# Side-chain swaps in a minibinder against a Bacillota ACT domain-containing protein

The target was an ACT domain-containing protein from Bacillota.

Target sequence: MLVKQLSVFMENRPGRLYKLTHALGKEGIDFVTLSIADTKDFGIVRFIARDNERAFEILKNEGFTVGITELIGVEVADKPNALAEVVALMEQENINIEYLYSFVLTNHNTAKILMRVNDTERAVKILEQKGIKLLSEKIL

Starting binder: SEKEQSEIAFDFARMLIKRLKEKGDKSATVQRRIALMEDLVKNVPSSEVRNQNDLWDVLDKRYGITFDDHEALFDKIL

The predicted pose of the binder on its target:
Amino acid sequence: MLVKQLSVFMENRPGRLYKLTHALGKEGIDFVTLSIADTKDFGIVRFIARDNERAFEILKNEGFTVGITELIGVEVADKPNALAEVVALMEQENINIEYLYSFVLTNHNTAKILMRVNDTERAVKILEQKGIKLLSEKIL
Amino acid sequence: SEKEQSEIAFDFARMLIKRLKEKGDKSATVQRRIALMEDLVKNVPSSEVRNQNDLWDVLDKRYGITFDDHEALFDKIL
Repeated sequence: MLVKQLSVFMENRPGRLYKLTHALGKEGIDFVTLSIADTKDFGIVRFIARDNERAFEILKNEGFTVGITELIGVEVADKPNALAEVVALMEQENINIEYLYSFVLTNHNTAKILMRVNDTERAVKILEQKGIKLLSEKIL
Repeated sequence: SEKEQSEIAFDFARMLIKRLKEKGDKSATVQRRIALMEDLVKNVPSSEVRNQNDLWDVLDKRYGITFDDHEALFDKIL
């Protein structure tokens, strides 16, 4: 049970982010969450859209370097230690978290954490064994 | 045009190589990645990399580096 993210590698030139968001907005694509990691020269835009398949095709047709990345999604209580407990569990099991980001949906006292790890199948089993709620595209 | 798309693809590869070098990560994994990408830029003809999608296909098929492998490493090169 994994969450599909779109990953876009892009040079950090004036207008590139605008072109990406405009191409999707013109077609009515709605974002669930978005994270940008960049330098002055290039970056990566990571996001989940309500219609990932259509978003993927739109961006590919516009010439963007886009791929689909599968992430582990978990829901945790929106409290100080909740994230630390997930991170500690991965560390205890020698699973490397390659990156993570979080967001909160309206009207909830929970946070949603999206993470990419180096051993997805084992991480999912461990999270399930610990009773941690896993997300799917339908839950988002 | 196809020529412009190929040039954009190679320019993107060169930018990635530049950033990997600038981070100074001396690990075997990163150093091997740099060498493989440099080999691509030097030795793969533009007719095989017509656009950025071809770039990722060549990285995968010829060099064993998938889009997903590179995505996982990307935060280390930022």

All structures and binding effects here were computed, not measured.

## Round 1: E71Q

The first swap removed the charge from binder E71 in helix 4. The starting design had no reliable pose, so the glutamate's partners were unknown. Modelled with the target, the E71Q variant seemed a weaker binder, and the start remained the parent. The variant could not be placed reliably either, leaving no contacts to explain the drop.

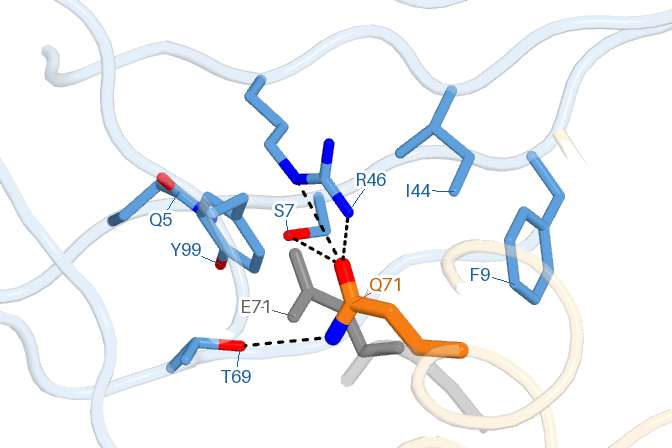
E71Q near target S7, R46 and Y99, with the old side chain gray, the new one orange and target residues blue. Throughout, dashed lines are the polar contacts of just the one model drawn; the description keeps to bonds found in a majority of the models.

## Round 2: Q52L

Binder Q52 in helix 3, also without assignable contacts, became leucine. The binder bearing Q52L outperformed the parent in the predictions and replaced it. The complex now had a credible pose, with L52 against target F9 and T65. A nonpolar side chain probably suited that aromatic ring and threonine methyl better than an amide did.

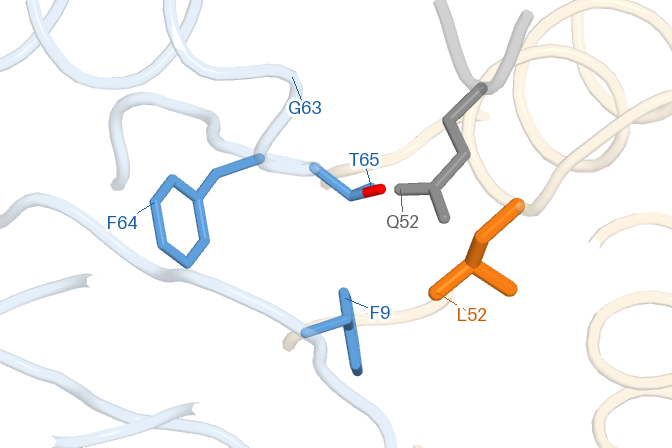
Q52L beside target F9 and T65.

## Round 3: L52K+W56Y

Binder L52 and W56, a turn apart in helix 3, both rested on target F9 and T65. With L52K+W56Y introduced, the predicted verdict for binding was severe impairment, so the parent stayed. No dependable pose remained. Putting a charge and a hydroxyl into a hydrophobic contact was plausibly costly, though their effects could not be separated.

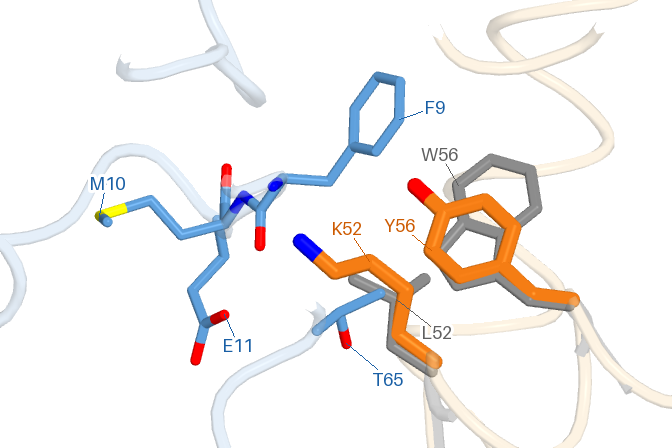
L52K+W56Y laid onto the parent's pose, near target F9 and T65.

## Round 4: N53Y

Binder N53 in helix 3 hydrogen-bonded to the backbone of target G63 and to target T65, against which it also lay. Grafting N53Y onto the parent greatly loosened its predicted grip, and the swap was dropped. The tyrosine variant had no trustworthy placement. A bulky ring probably could not reproduce the small amide's close hydrogen bonds.

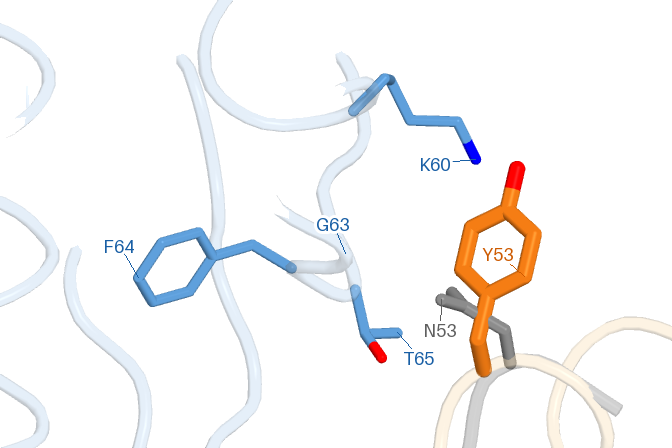
N53Y laid onto the parent's pose, near target G63, F64 and T65.

## Round 5: F67L+E71Q

In helix 4, binder F67 covered target S7, F9, T65, V66 and G67. Binder E71 formed salt bridges with target R46 and R116 and hydrogen bonds with Q5, S7 and Y99. F67L+E71Q was tried; binding dropped steeply, per the model, and neither swap was kept. The pose became uncertain. Lost aromatic surface and lost charge could both have contributed.

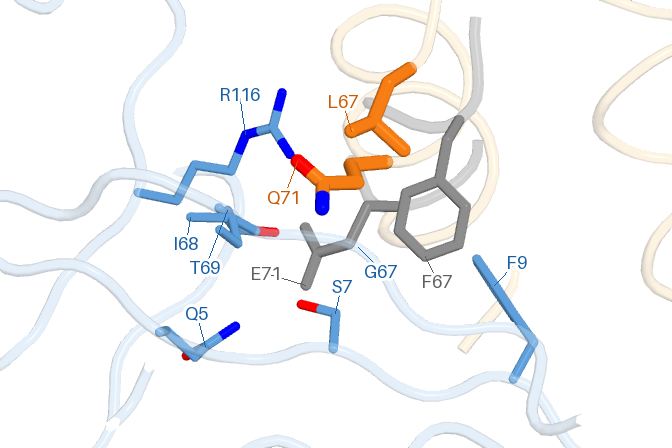
F67L+E71Q laid onto the parent's pose, near target S7, F9 and R116.

## Round 6: A72R

Binder A72 in helix 4 only grazed target E98 and R116. Of the two, the parent and the A72R variant, neither was predicted to bind better, so the parent stayed.

The arginine reached both residues, forming a salt bridge with E98 and a hydrogen bond to the backbone of target V117. Repulsion from R116 may have offset those gains, and binder N53 also stopped resting against target T65.

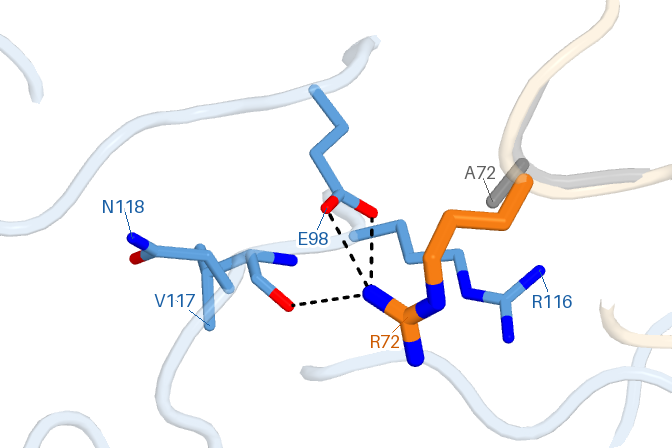
A72R beside target E98, R116 and V117.

## Round 7: D75F

Binder D75 in helix 4 made a salt bridge with target R46 and touched Y99. Modelled in complex, the D75F variant seemed a far weaker binder and was discarded. It found no convincing pose. Phenylalanine cannot pair with a charge as aspartate does, and its bulk may also have fitted poorly.

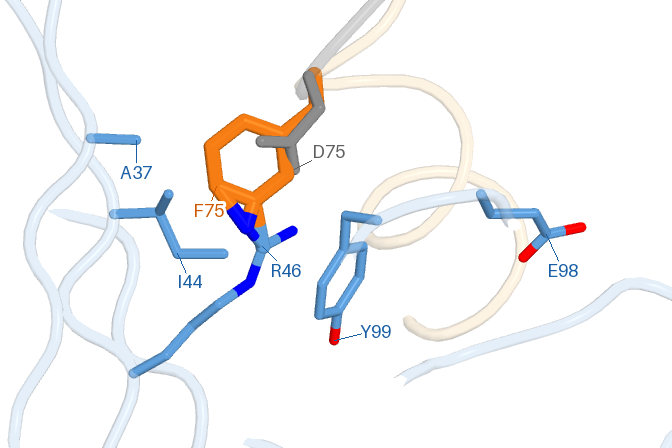
D75F near target R46 and Y99.

## Round 8: A28K+H70L

Binder A28 in helix 2 had no consistent target contact, while H70 in helix 4 leaned on target F9. The binder bearing A28K+H70L was predicted to perform like the parent, which was retained.

K28 stayed out of the interface and L70 only brushed F9. Binder F74 gained contact with target T39 and F42, but binder R19 lost T39. Binder E71 traded its hydrogen bond to target Q5 for one to T69 and lost packing against S7. These shifts may have cancelled out.

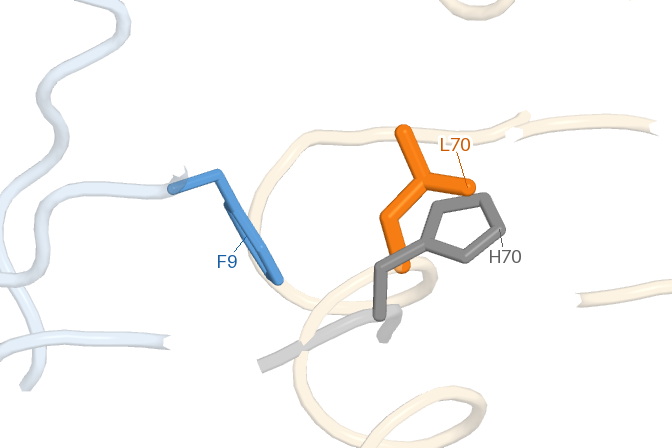
H70L beside target F9.

## Round 9: W56K+D75R

Binder W56 lay against target F9 and T65, and binder D75 paired with target R46. With W56K+D75R introduced, the computed verdict was a large loss of binding, and the parent stood. The variant could not be docked with confidence. Arginine facing R46 and lysine on a hydrophobic patch were both likely liabilities.

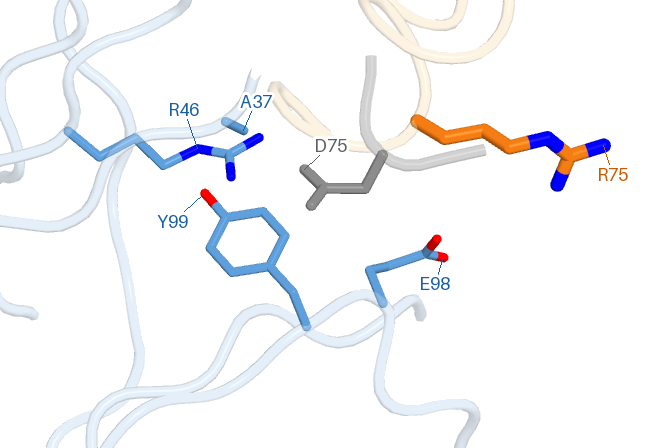
D75R near target R46, E98 and Y99.

## Round 10: A72L+L78G

Binder A72 skimmed target E98 and R116, while L78, in the binder's terminal loop, sat against target A37 and D38. Grafting A72L+L78G onto the parent sharply loosened its modelled grip, so the pair was dropped. No reliable pose emerged. Glycine may have removed a useful anchor, or leucine may have sat badly between charged residues.

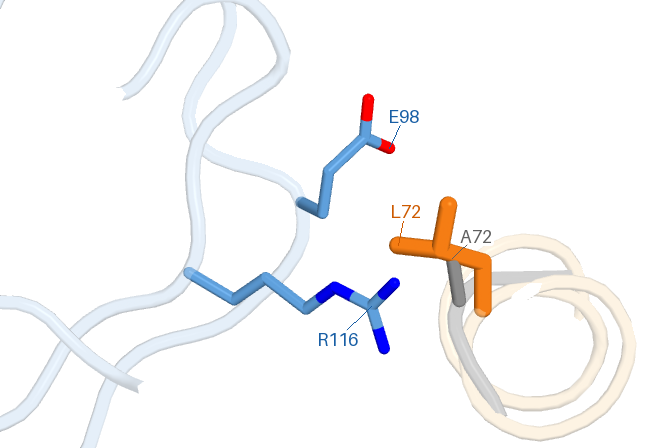
A72L near target E98 and R116.

## Round 11: E71W

Besides its hydrogen bonds and its salt bridges to target R46 and R116, binder E71 nestled against target S7, I44, T69 and Y99. E71W was tried; predicted binding fell heavily, and glutamate stayed. The placement was no longer trustworthy. A large, neutral indole presumably could neither fit this polar site nor balance its arginines.

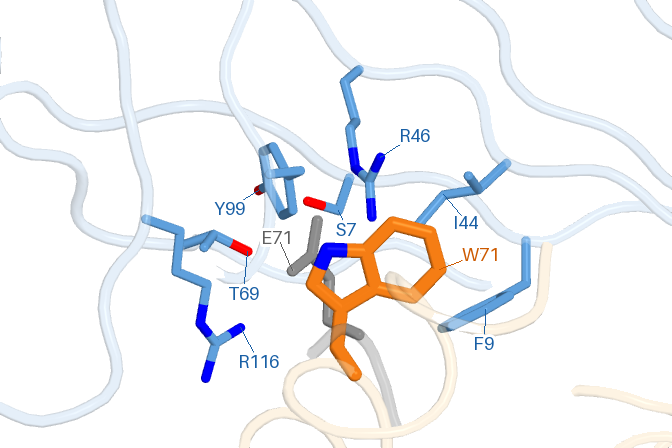
E71W laid onto the parent's pose, near target R46, Y99 and R116.

## Round 12: W56Y

Binder W56, in contact with target F9 and T65, was now swapped alone. Between the parent and the W56Y variant, the better predicted binder was the parent, which carried on. The variant's pose was uncertain, but tyrosine's shape or hydroxyl may have suited the patch less well. The loss was milder than in round 3, suggesting that L52K had added harm there.

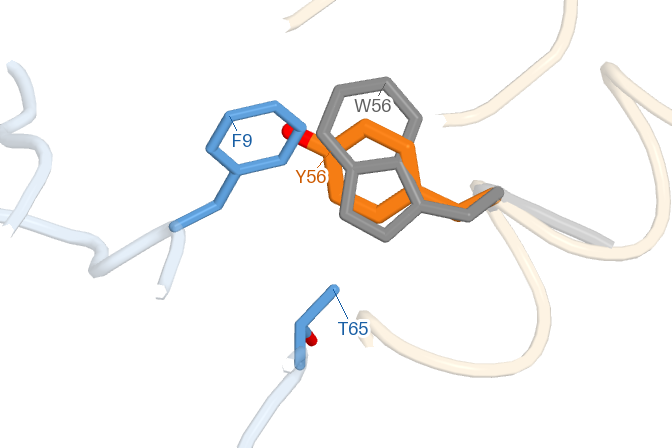
W56Y near target F9 and T65.

## Round 13: R19Q+L52S

Binder R19 in helix 1 touched target T39, and binder L52 covered target F9 and T65. Modelled with the target, R19Q+L52S seemed a much weaker binder and was set aside. It lacked a credible pose. A polar residue at position 52 was again a plausible cause, although R19Q could have shared the blame.

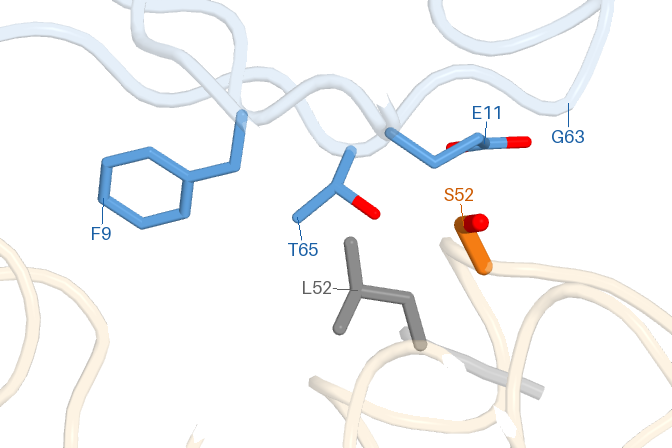
L52S near target F9 and T65.

## Round 14: D11K

Binder D11 in helix 1 made only glancing contact with target F42. The binder bearing D11K outperformed the parent in the model and became the new parent. K11 lay along target D41 and F42 and formed a salt bridge with D41. Reversing the charge probably suited that acidic neighbour, while the longer chain could reach the ring.

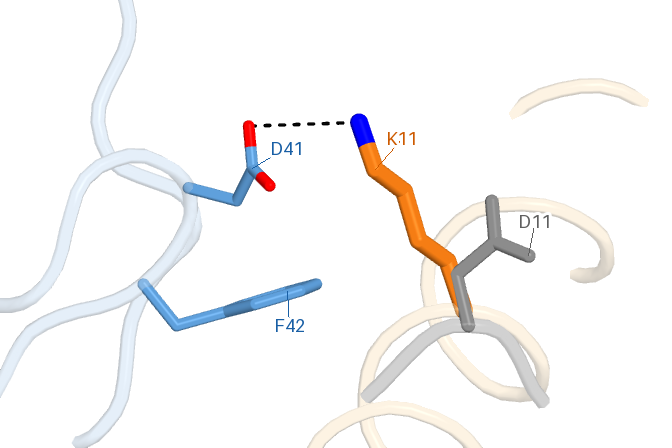
D11K beside target D41 and F42.

## Round 15: L52M

Binder L52 still spanned target F9 and T65. With L52M introduced, the predicted verdict for binding was impairment, so leucine stayed. M52 kept T65 but lost F9, and binder N53 no longer rested on T65. Hydrophobicity alone was apparently insufficient, and the flexible, unbranched methionine may have seated this part of the helix less well.

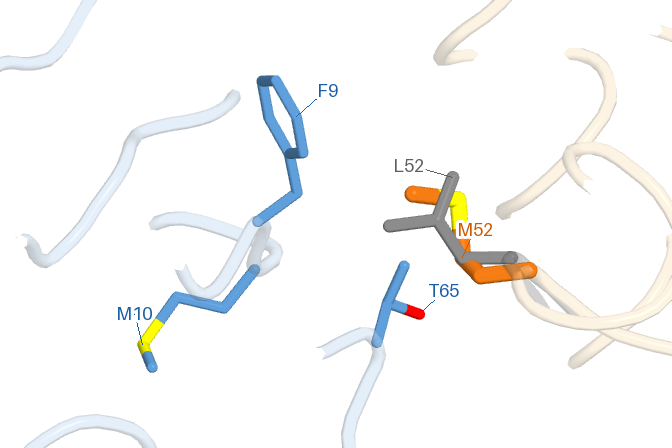
L52M near target F9, M10 and T65.

## Round 16: I8T+W56M

Binder I8 in helix 1 contacted target E11 and F42, while binder W56 sat on target F9 and T65. Grafting I8T+W56M onto the parent greatly improved its predicted grip, and both swaps were carried forward.

T8 kept the old contacts and added a hydrogen bond to target E11. M56 retained F9 and T65. A hydroxyl plausibly suited the glutamate, and methionine may have fitted more easily than a rigid ring, but neither swap was tested alone.

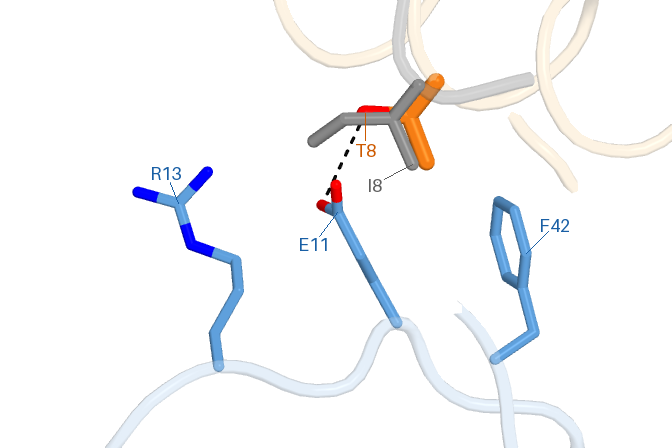
I8T near target E11, R13 and F42.

## Round 17: H70V+A72R

In helix 4, binder H70 rested on target F9, and binder A72 hardly reached target E98 and R116. Of the parent and the H70V+A72R variant, the better predicted binder was the variant, which took over as parent.

V70 kept F9. R72 again paired with E98 and bonded to the target's V117 backbone, still close to the like charge of R116. Binder E71 gained a hydrogen bond to target T69, and binder F74 reached target F42. Meanwhile, binder M15 and R19 eased off target T39, and binder M56 left target T65. Since A72R alone had been neutral on an earlier parent, the gain may have depended on valine or on the changed background.

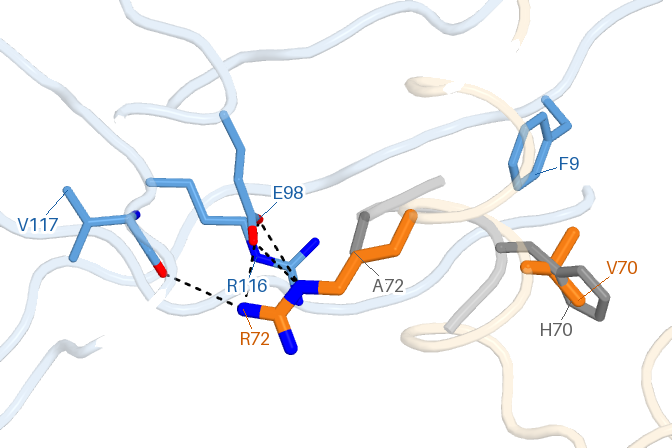
H70V+A72R beside target F9, E98, R116 and V117.

## Round 18: L52P

Binder L52, against target F9 and T65, became proline. L52P was tried; binding held roughly steady, per the model, and the parent was kept.

P52 only grazed T65, while binder M56 regained it. The binder also lost K11's salt bridge to target D41, N53's packing against T65 and D75's contact with target Y99. These contacts did not explain the tie. Proline is often tolerated near the start of a helix, which may have helped.

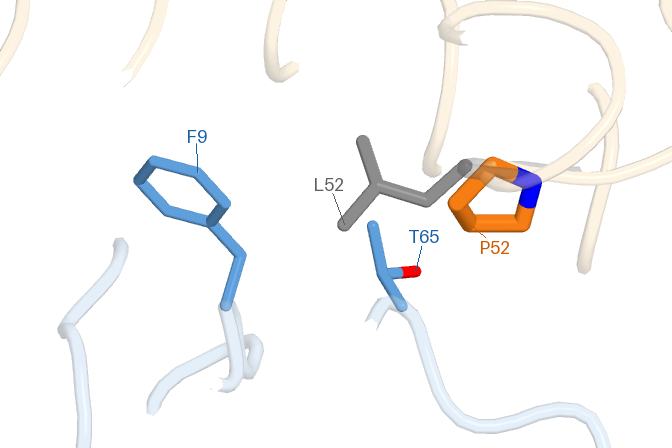
L52P near target F9 and T65.

## Round 19: Q5E+R19K

In helix 1, binder Q5 had no lasting target contact, and R19 by now only brushed target T39. Modelled in complex, the Q5E+R19K variant seemed no different as a binder, so the parent stayed. Neither new residue engaged the target consistently, so both positions were probably too peripheral to matter much.

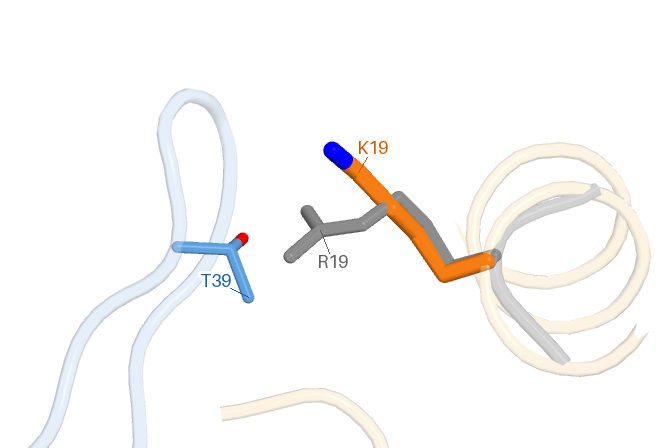
R19K near target T39.

## The best design and what the target wants

The best design was the parent from round 17, carrying I8T+D11K+Q52L+W56M+H70V+A72R. It had a confidently modelled interface and was predicted to bind far better than the start.

Its sequence: SEKEQSETAFKFARMLIKRLKEKGDKSATVQRRIALMEDLVKNVPSSEVRNLNDLMDVLDKRYGITFDDVERLFDKIL

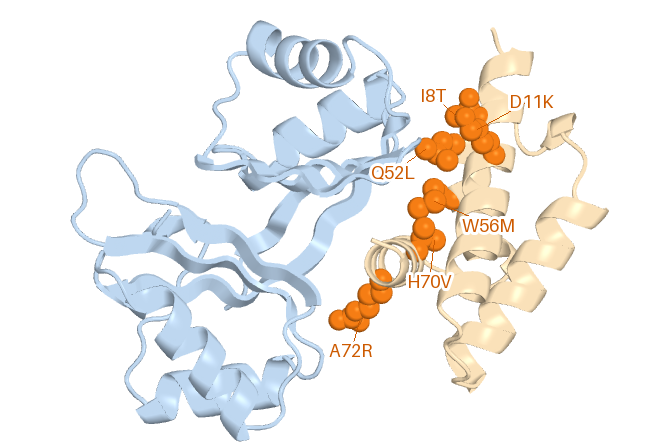
The whole final complex, with the target pale blue, the binder pale orange and side chains that differ from the start as orange spheres.

The predictions favored nonpolar cover over target F9 and F42. Binder F12 and F74 touched both rings, M15 met F42, and L52, F67 and V70 gathered around F9. Leucine was preferred at binder position 52, where proline tied and methionine fell short. Beside it, the small N53 supplied hydrogen bonds to the backbone of target G63 and F64.

They also favored matched polar partners. Binder E71 and D75 provided acids for target R46, while E71 and D68 paired with target R116. In helix 1, lysine at position 11 suited target D41. Binder T8 with M56, and V70 with R72, were supported as pairs only.

The predictions argued against removing the acids at binder positions 71 and 75, putting polar residues at 52, or placing tyrosine at 53 or 56. Shrinking binder F67 or L78, or putting lysine at 56, also looked risky, although each was tested only alongside another swap.